Engineer: The target is a Phytoplasma effector protein.

Target sequence: MVYAGQVYSEIKKTDSSEQLFDSSETKIEFLRSKIDDLSRKRNSILKEINRIEETLSFHLKIRSKKNPNVSERNSSFLKFQISFLKEKKSFLKKNLEQINLEQIDLEIQLRKKIYSLKK

Starting binder sequence: SEEERERRRRLVRIMRAAARHMRRQVRAFRDSMEETGASPETINEFIDPLPALVDAFEAYIDSLAQ

A model of the two together, with the target as the first chain:
């Protein structure tokens, strides 16, 4: 009756504080995992923003030279690339703000859950 | 001369390929924003300035091909 004994042991948890600890420990692990996921996503976004800033700086320097031999084709090409990179950077910064707010919320939830176990 | 006309046709082909690449950049950007769950309104905020610039570049190409 190993099967029945194992299931019975799990069912015998009738103390709500013991059930709370099992559920709280799983919740804490879930919150930590979510926070780790957000940290990785934030770092990826920061790296992409940095690359965009480097590329943008290069394009803006070329444009600022005001070379009269630059054809309309080259000027129009640069205008698109600069605008594209600026919009992409702006969206990534908006996404970064949302990630930061979500992480703060999850860290507050984590702290509250850990504190409830210490009482 | 025929050489000048061929050089011009090659330039136009190169520029049209660049315009197609610009449109792929815009589409990839839209797709990446959709993957983050951004609303259509938010996505359009960042996309809307770009198509007119591609259109202007293509109009310039078309004027050169005349």
């Amino acid at each position: 009756m190993v099967y029945a004994g194992q299931v019975y042991s799990e069912i015998k948890k009738t103390d709500s504080s013991e059930q709370l600890f099992d559920s709280s420990e799983t919740k804490i692990e879930f919150l930590r995992s979510k926070i780790d996921d957000l940290s990785r996503k934030r770092n990826s976004i920061l790296k992409e923003i940095n690359r965009i800033e480097e590329t943008l700086s290069f394009h803006l320097k070329i444009r600022s030279k005001k070379n009269p031999n630059v054809s309309e084709r080259n000027s129009s090409f640069l205008k698109f690339q600069i605008s594209f990179l600026k919009e992409k950077k702006s969206f990534l910064k908006k996404n970064l703000e949302q990630i930061n707010l979500e992480q703060i919320d999850l860290e507050i939830q984590l702290r509250k859950k850990i504190y409830s176990l210490k009482k | 001369s025929e050489e000048e006309r061929e050089r011009r046709r090659r330039l136009v082909r190169i520029m049209r390929a660049a315009a197609r690449h610009m449109r792929r950049q815009v589409r990839a950007f839209r797709d990446s924003m959709e993957e983050t769950g951004a609303s259509p309104e938010t996505i359009n905020e960042f996309i809307d300035p770009l198509p007119a610039l591609v259109d202007a570049f293509e109009a310039y190409i078309d004027s050169l091909a005349q």

Analyst: All structures and binding effects here are computed predictions, not experimental measurements.

Engineer: How would you categorise p.Val26Phe/p.Glu45Leu in the binder: affinity-enhancing, affinity-reducing or affinity-neutral?

Analyst: Affinity-reducing, as predicted. A small branched side chain in helix 1 becomes an aromatic ring, and an acid in helix 2 becomes hydrophobic. Neither this design nor the starting one can be placed reliably on the target, so contacts cannot explain the drop.

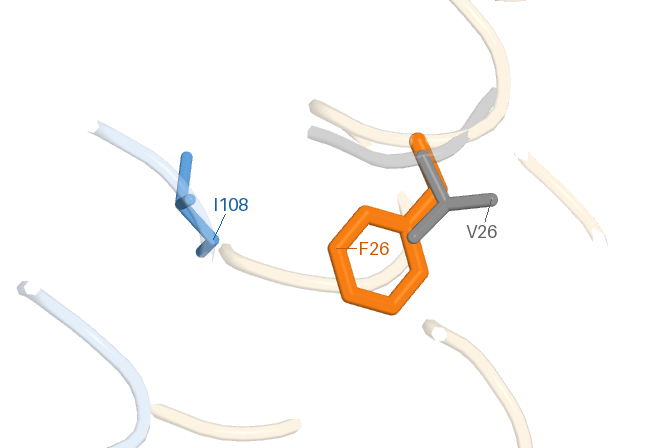
The p.Val26Phe substitution near target Ile108, with the old binder laid onto the new pose, the old side chain gray, the new one orange and the target residue blue. Here and below, any dashes link polar atoms that lie close in one sampled model; the description keeps to bonds found in a majority of the models.

Engineer: Is the p.Gln25Phe design predicted to bind the target more strongly?

Analyst: No, it appears to bind more weakly than the starting design. Replacing a polar amide in helix 1 with a ring adds hydrophobic surface, but where the binder sits is uncertain both before and after.

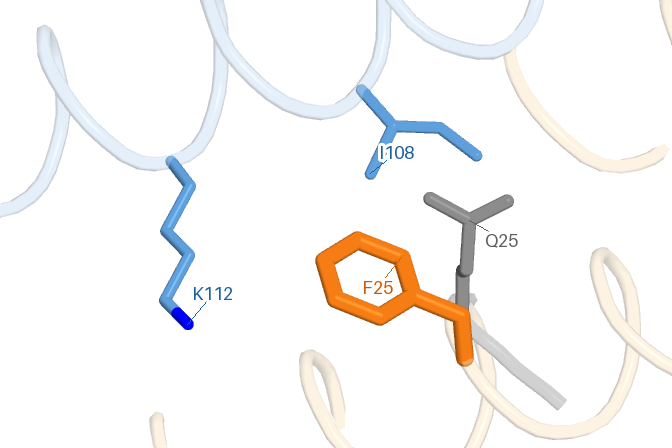
The p.Gln25Phe substitution with target Ile108 and Lys112, the old binder laid onto the new pose.

Engineer: Rank p.Met33Gln/p.Glu45Leu against the best design so far: which binds more strongly?

Analyst: The starting design does, in the predictions. Helix 1 trades a hydrophobic methionine for an amide, while helix 2 loses a charge. With no dependable placement for either design, the cause stays open.

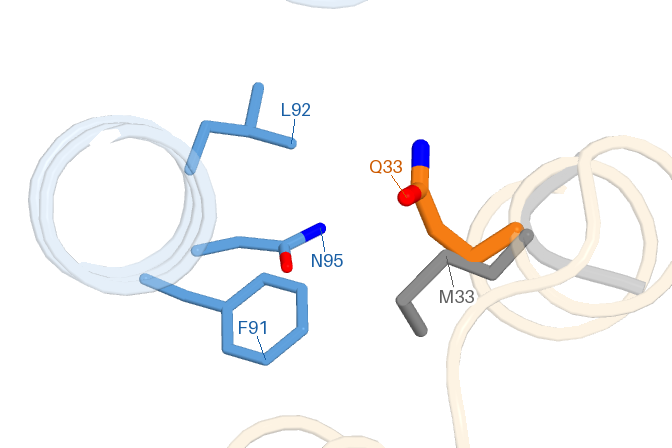
The p.Met33Gln substitution with target Phe91, Leu92 and Asn95, the old binder laid onto the new pose.

Engineer: And p.Met15Lys/p.Met33Asn: keep or toss, binding-wise?

Analyst: Toss; predicted binding worsens. Two methionines in helix 1 give way to a positive charge and a short amide. Losing hydrophobic surface may matter, but there are no trustworthy contacts to confirm that.

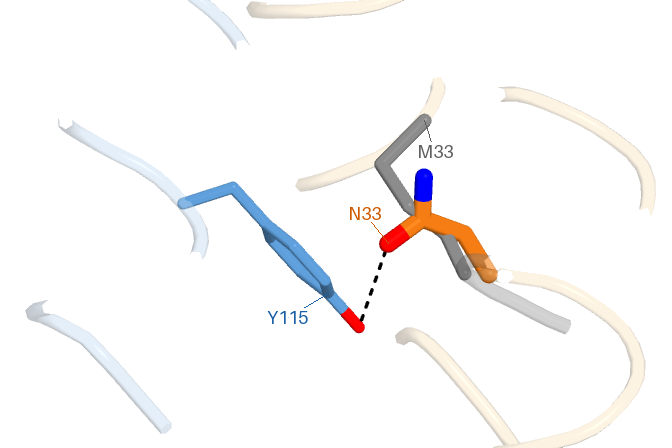
The p.Met33Asn substitution with target Tyr115, the old binder laid onto the new pose.

Engineer: If we swap in p.Phe29Tyr, does the binder hold onto the target any differently?

Analyst: Yes, its modelled hold weakens. The substitution only adds a hydroxyl to a ring in helix 1, and the complex remains too uncertain to show why that hurts.

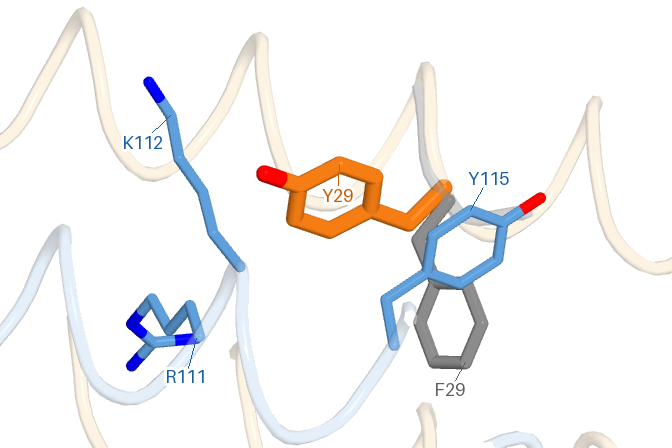
The p.Phe29Tyr substitution with target Arg111, Lys112 and Tyr115, the old binder laid onto the new pose.

Engineer: Does the p.Met33Leu design lose affinity for the target?

Analyst: Yes, predicted affinity is lost. Leucine keeps this helix 1 position hydrophobic but is branched and less flexible. No clear interface emerges to explain the result, and the starting sequence remains the best design so far.

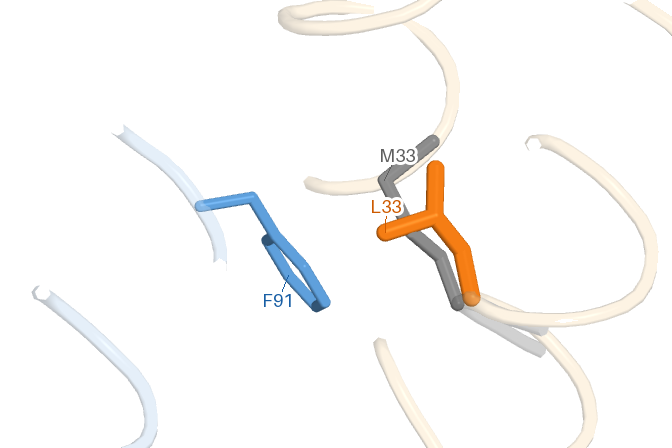
The p.Met33Leu substitution beside target Phe91.

Engineer: Does p.Leu53Ser enhance affinity, reduce it or leave it alone?

Analyst: It greatly enhances predicted affinity, giving a new best design so far. With Leu53 the binder has no settled position; now it docks with Ser53, in helix 2, against target Phe80. A smaller side chain may let this particular sequence settle, though that contact alone does not explain so large a gain.

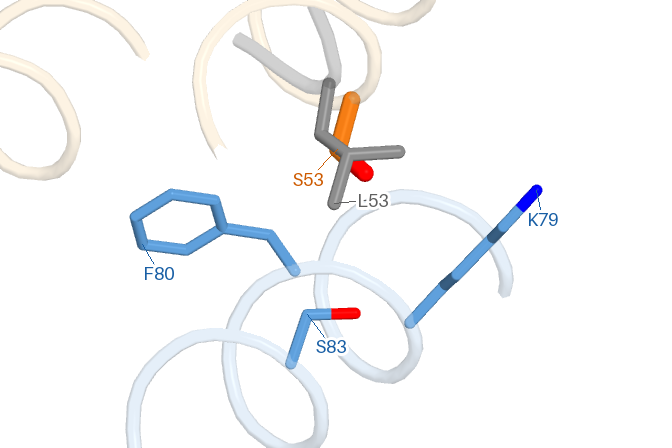
The p.Leu53Ser substitution with target Lys79, Phe80 and Ser83.

Engineer: Is adding p.Phe57Arg predicted to strengthen binding?

Analyst: No, it appears comparable, so Phe57 stays. In helix 2, Phe57 rests against target Ser76, whereas Arg57 forms a salt bridge with target Glu97 and touches target Asn100. The binder sits differently, so the charge pair belongs to an alternative arrangement with no evident advantage.

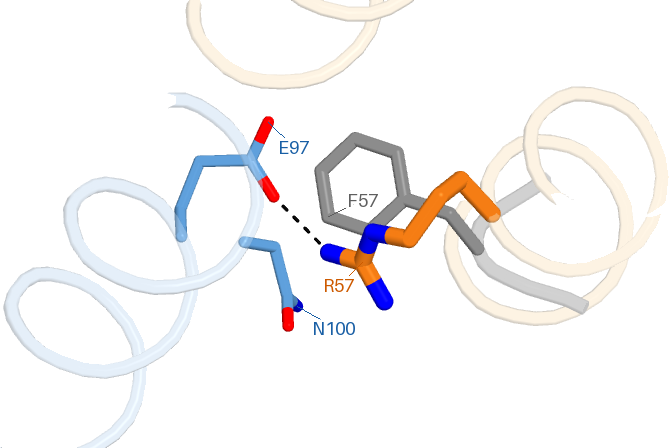
The p.Phe57Arg substitution with target Glu97 and Asn100, the old binder laid onto the new pose.

Engineer: Which binds more strongly, p.Phe29Leu or the best design so far?

Analyst: The best design so far, by a wide predicted margin. Binder Phe29 reaches from helix 1 to target Phe84, Glu87, Lys88 and Phe91, and with leucine the docking becomes uncertain. A broad ring probably spans those aromatics and the carbon stems of the charged residues better than leucine can.

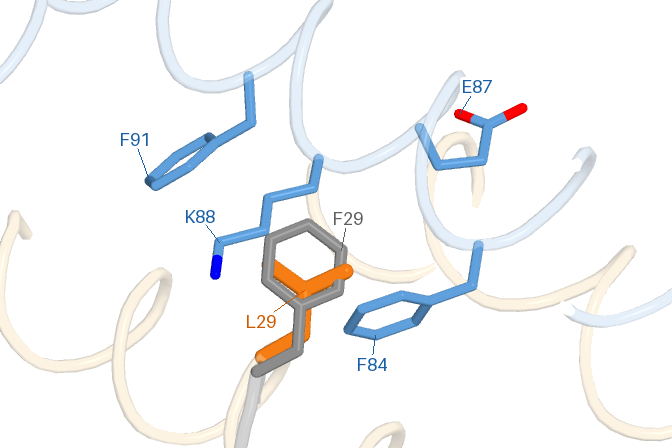
The p.Phe29Leu substitution with target Phe84, Glu87, Lys88 and Phe91.

Engineer: Keep or toss p.Arg10Ala/p.Phe46Tyr?

Analyst: Keep; computed binding improves, and both substitutions carry forward. Position 10 in helix 1 makes no lasting target contact with either residue. In helix 2, Phe46 lies against target Ser90, Phe91 and Lys94, while Tyr46 meets target Glu87, Ser90 and Phe91. A ring with a polar tip may suit that mixed patch, but its share of the gain cannot be separated from alanine's.

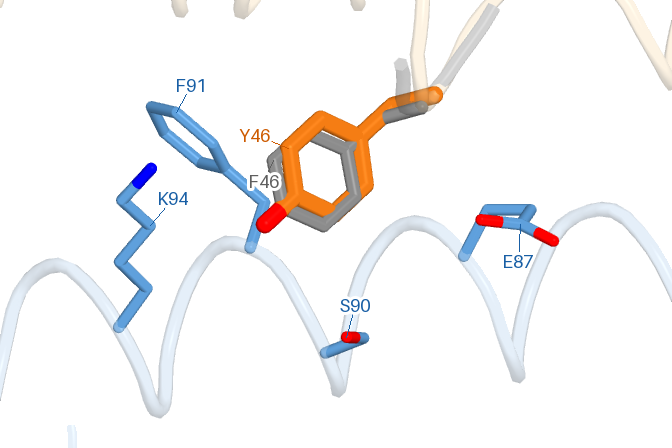
The p.Phe46Tyr substitution with target Glu87, Ser90, Phe91 and Lys94.

Engineer: With p.Met22Ala/p.Phe57Leu swapped in, does the binder hold on any differently?

Analyst: Yes, its predicted hold is far weaker. Beforehand, Met22 in helix 1 nestles against target Phe77 and Phe80, and Phe57 in helix 2 against target Ser76 and Phe77. Afterwards there is no reliable docking. Shrinking both probably leaves target Phe77 poorly covered, though either substitution could dominate.

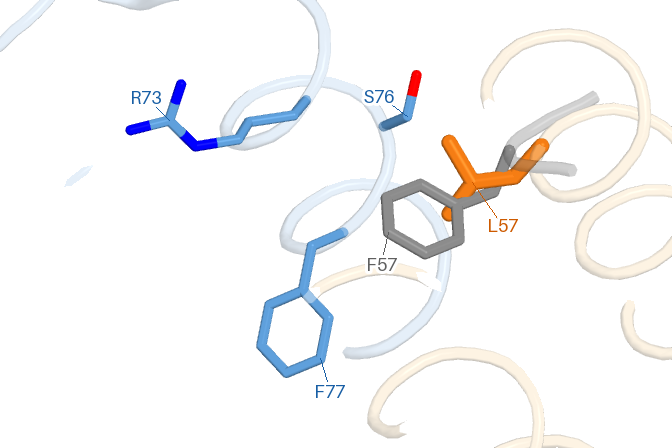
The p.Phe57Leu substitution with target Arg73, Ser76 and Phe77, the variant laid onto the earlier design's pose.

Engineer: Does p.Val26Leu/p.Ala56Glu cost any affinity?

Analyst: No, it gains predicted affinity and becomes the best design so far. Binder Leu26 touches target Phe80, as valine does. In helix 2, Ala56 has no persistent partner, but Glu56 forms a salt bridge with target Lys79, which binder Ser53 now touches too. The charge pair is a plausible contributor, although the larger leucine may also help.

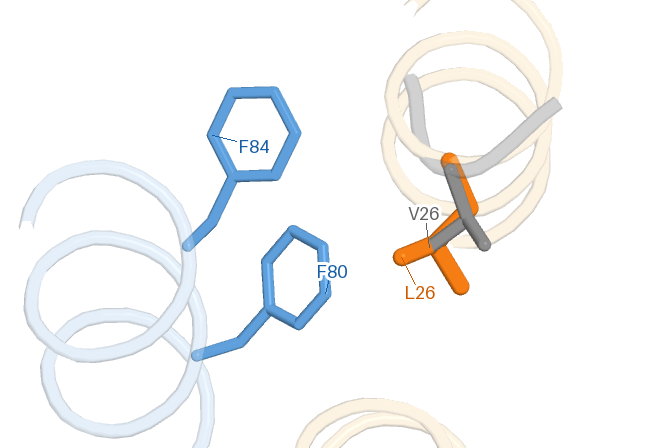
The p.Val26Leu substitution with target Phe80 and Phe84.

Engineer: Categorise p.Ser53Leu: affinity-enhancing, affinity-reducing or affinity-neutral?

Analyst: Affinity-enhancing in the predictions, so the original leucine returns and carries forward. Like serine, it contacts target Lys79 and Phe80, and binder Leu26 now also reaches target Phe84. Since serine is much preferred in the starting sequence, the effect depends on context. The intervening substitutions may seat the binder so that leucine's extra hydrophobic surface becomes useful.

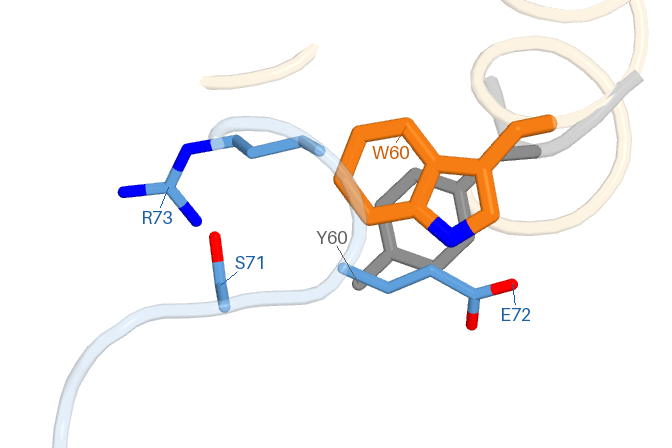
The p.Tyr60Trp substitution with target Ser71, Glu72 and Arg73, the variant laid onto the earlier design's pose.

Engineer: Step back to the design just before that reversal, still with Ser53. Is p.Met33Arg/p.Tyr60Trp predicted to bind more strongly there?

Analyst: No, it appears to bind far more weakly, so neither substitution carries forward. Binder Met33 leans on target Phe91, and Tyr60 in helix 2 lies along target Glu72 and Arg73; the variant has no dependable placement. A charge beside the aromatic ring, a bulkier ring at the other end, or both could be responsible.

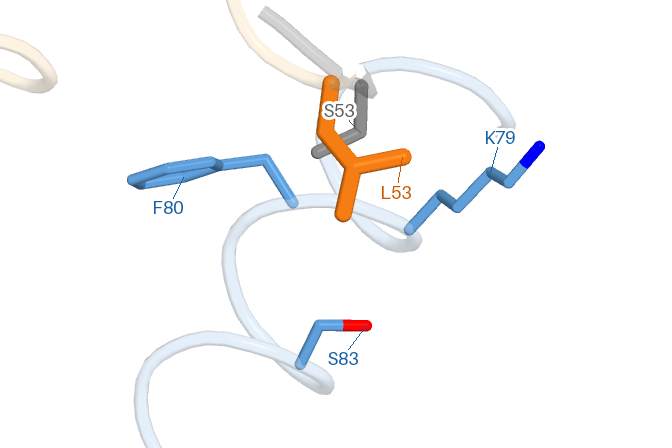
The p.Ser53Leu substitution with target Lys79, Phe80 and Ser83.

Engineer: With Leu53 restored, how does p.Glu45His rank against the best design so far?

Analyst: Their predicted binding looks equivalent, so Glu45 stays. This helix 2 residue only grazes target Glu87, and histidine makes no sustained contact. The position seems too peripheral for this exchange to matter.

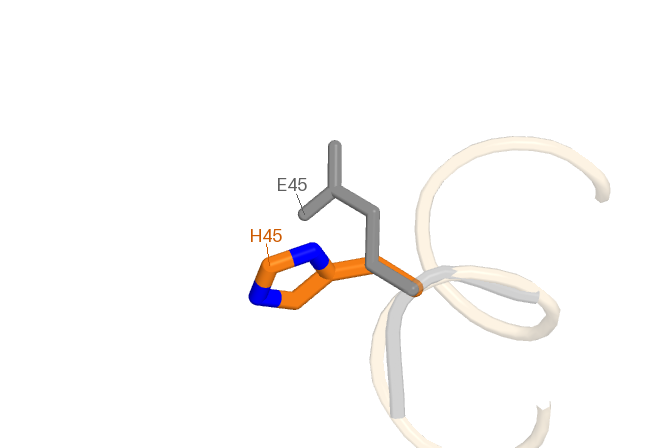
The p.Glu45His substitution, with no target residue close enough to be drawn.

Engineer: What about p.Phe29Gln/p.Pro49Asn: keep or toss?

Analyst: Toss; modelled binding worsens sharply, and the docking becomes unclear. Glutamine removes the ring that fits among target Phe84, Glu87, Lys88 and Phe91, whereas Pro49 in helix 2 merely brushes target Glu87. Given the result for p.Phe29Leu alone, losing the ring is the likelier cause, though replacing proline could also alter the helix's shape.

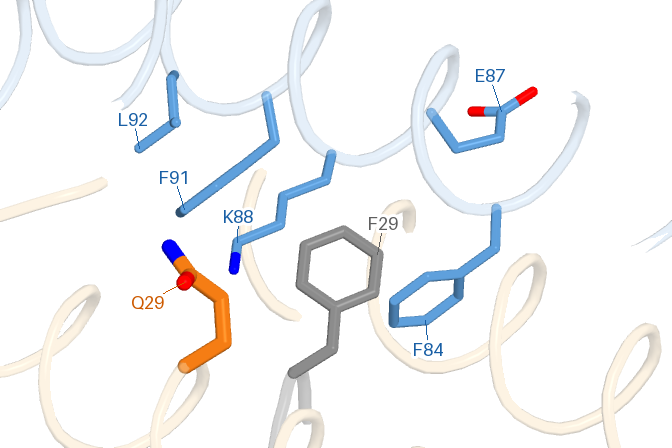
The p.Phe29Gln substitution with target Phe84, Glu87, Lys88, Phe91 and Leu92.

Engineer: If we swap in p.Val54Phe/p.Glu56Leu, does the hold change?

Analyst: Yes, it is expected to weaken greatly. Val54 in helix 2 touches target Phe80 and binder Glu56 pairs with target Lys79, but the variant cannot be placed with confidence. Phenylalanine may crowd a space suited to valine, and leucine cannot form the salt bridge.

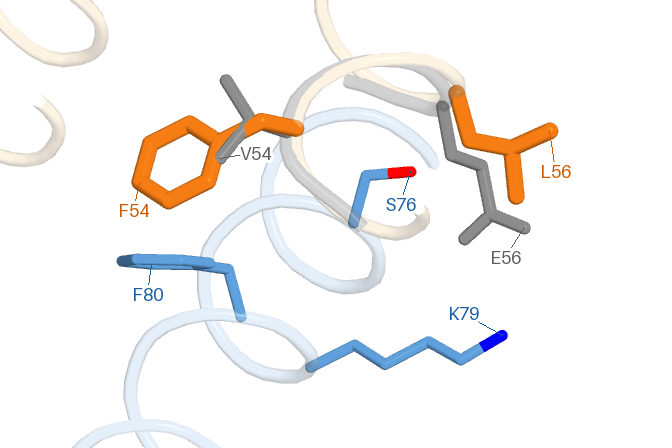
The p.Val54Phe/p.Glu56Leu substitutions with target Ser76, Lys79 and Phe80, the variant laid onto the earlier design's pose.

Engineer: Does p.Glu56Met lose affinity for the target?

Analyst: Yes, predicted affinity falls, so Glu56 stays. The salt bridge to target Lys79 disappears, and methionine finds no stable contact in its place. This single substitution suggests that the negative charge matters, and that a long side chain alone is not enough.

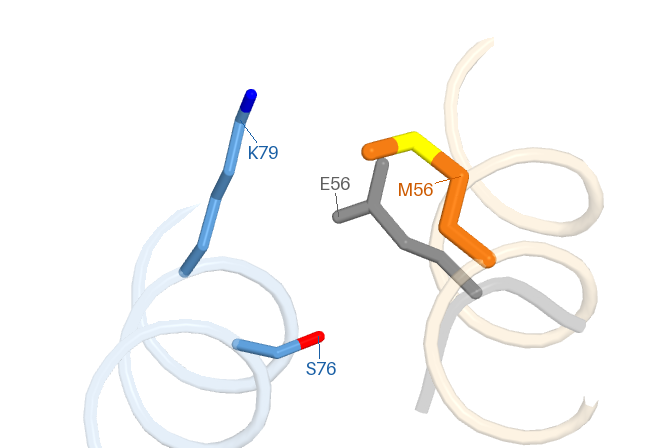
The p.Glu56Met substitution with target Ser76 and Lys79.

Engineer: Which design is best overall?

Analyst: The one carrying p.Arg10Ala/p.Val26Leu/p.Phe46Tyr/p.Ala56Glu, with its original Leu53. Its predicted binding is far better than the starting design's, and its interface is modelled with confidence.

Final sequence: SEEERERRRALVRIMRAAARHMRRQLRAFRDSMEETGASPETINEYIDPLPALVDEFEAYIDSLAQ

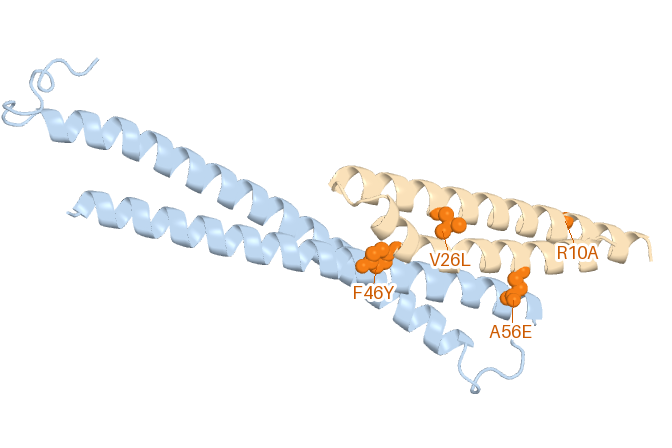
The whole final complex, with the target pale blue, the binder pale orange and side chains that differ from the start as orange spheres.

Engineer: What does this target want from a binder?

Analyst: The predictions favor two helices covering the target's helical stripe of Phe77, Phe80, Phe84 and Phe91. Hydrophobic binder residues Met22, Leu26, Leu53 and Val54 gather around target Phe80, while binder Phe57 covers target Phe77 and binder Leu50 meets target Phe84. Binder Phe29 spans target Phe84 and Phe91, with binder Met33 and Tyr46 also against the latter. Of these, Phe29 has the most direct evidence for needing its ring.

Around that core, they favor matched polar groups: an acid at binder position 56 for target Lys79, and binder Gln25 hydrogen-bonding to target Gln81. At one end, binder Leu11, Met15 and Tyr60 lie against target Arg73.

They disfavor replacing Phe29 or removing the charge at position 56. On the less certain evidence of paired substitutions, they also disfavor shrinking positions 22 and 57, enlarging 54 or 60, and putting a charge at 33. The side chain they favor at position 53 depends on the rest of the binder, so that choice is worth revisiting as the interface changes.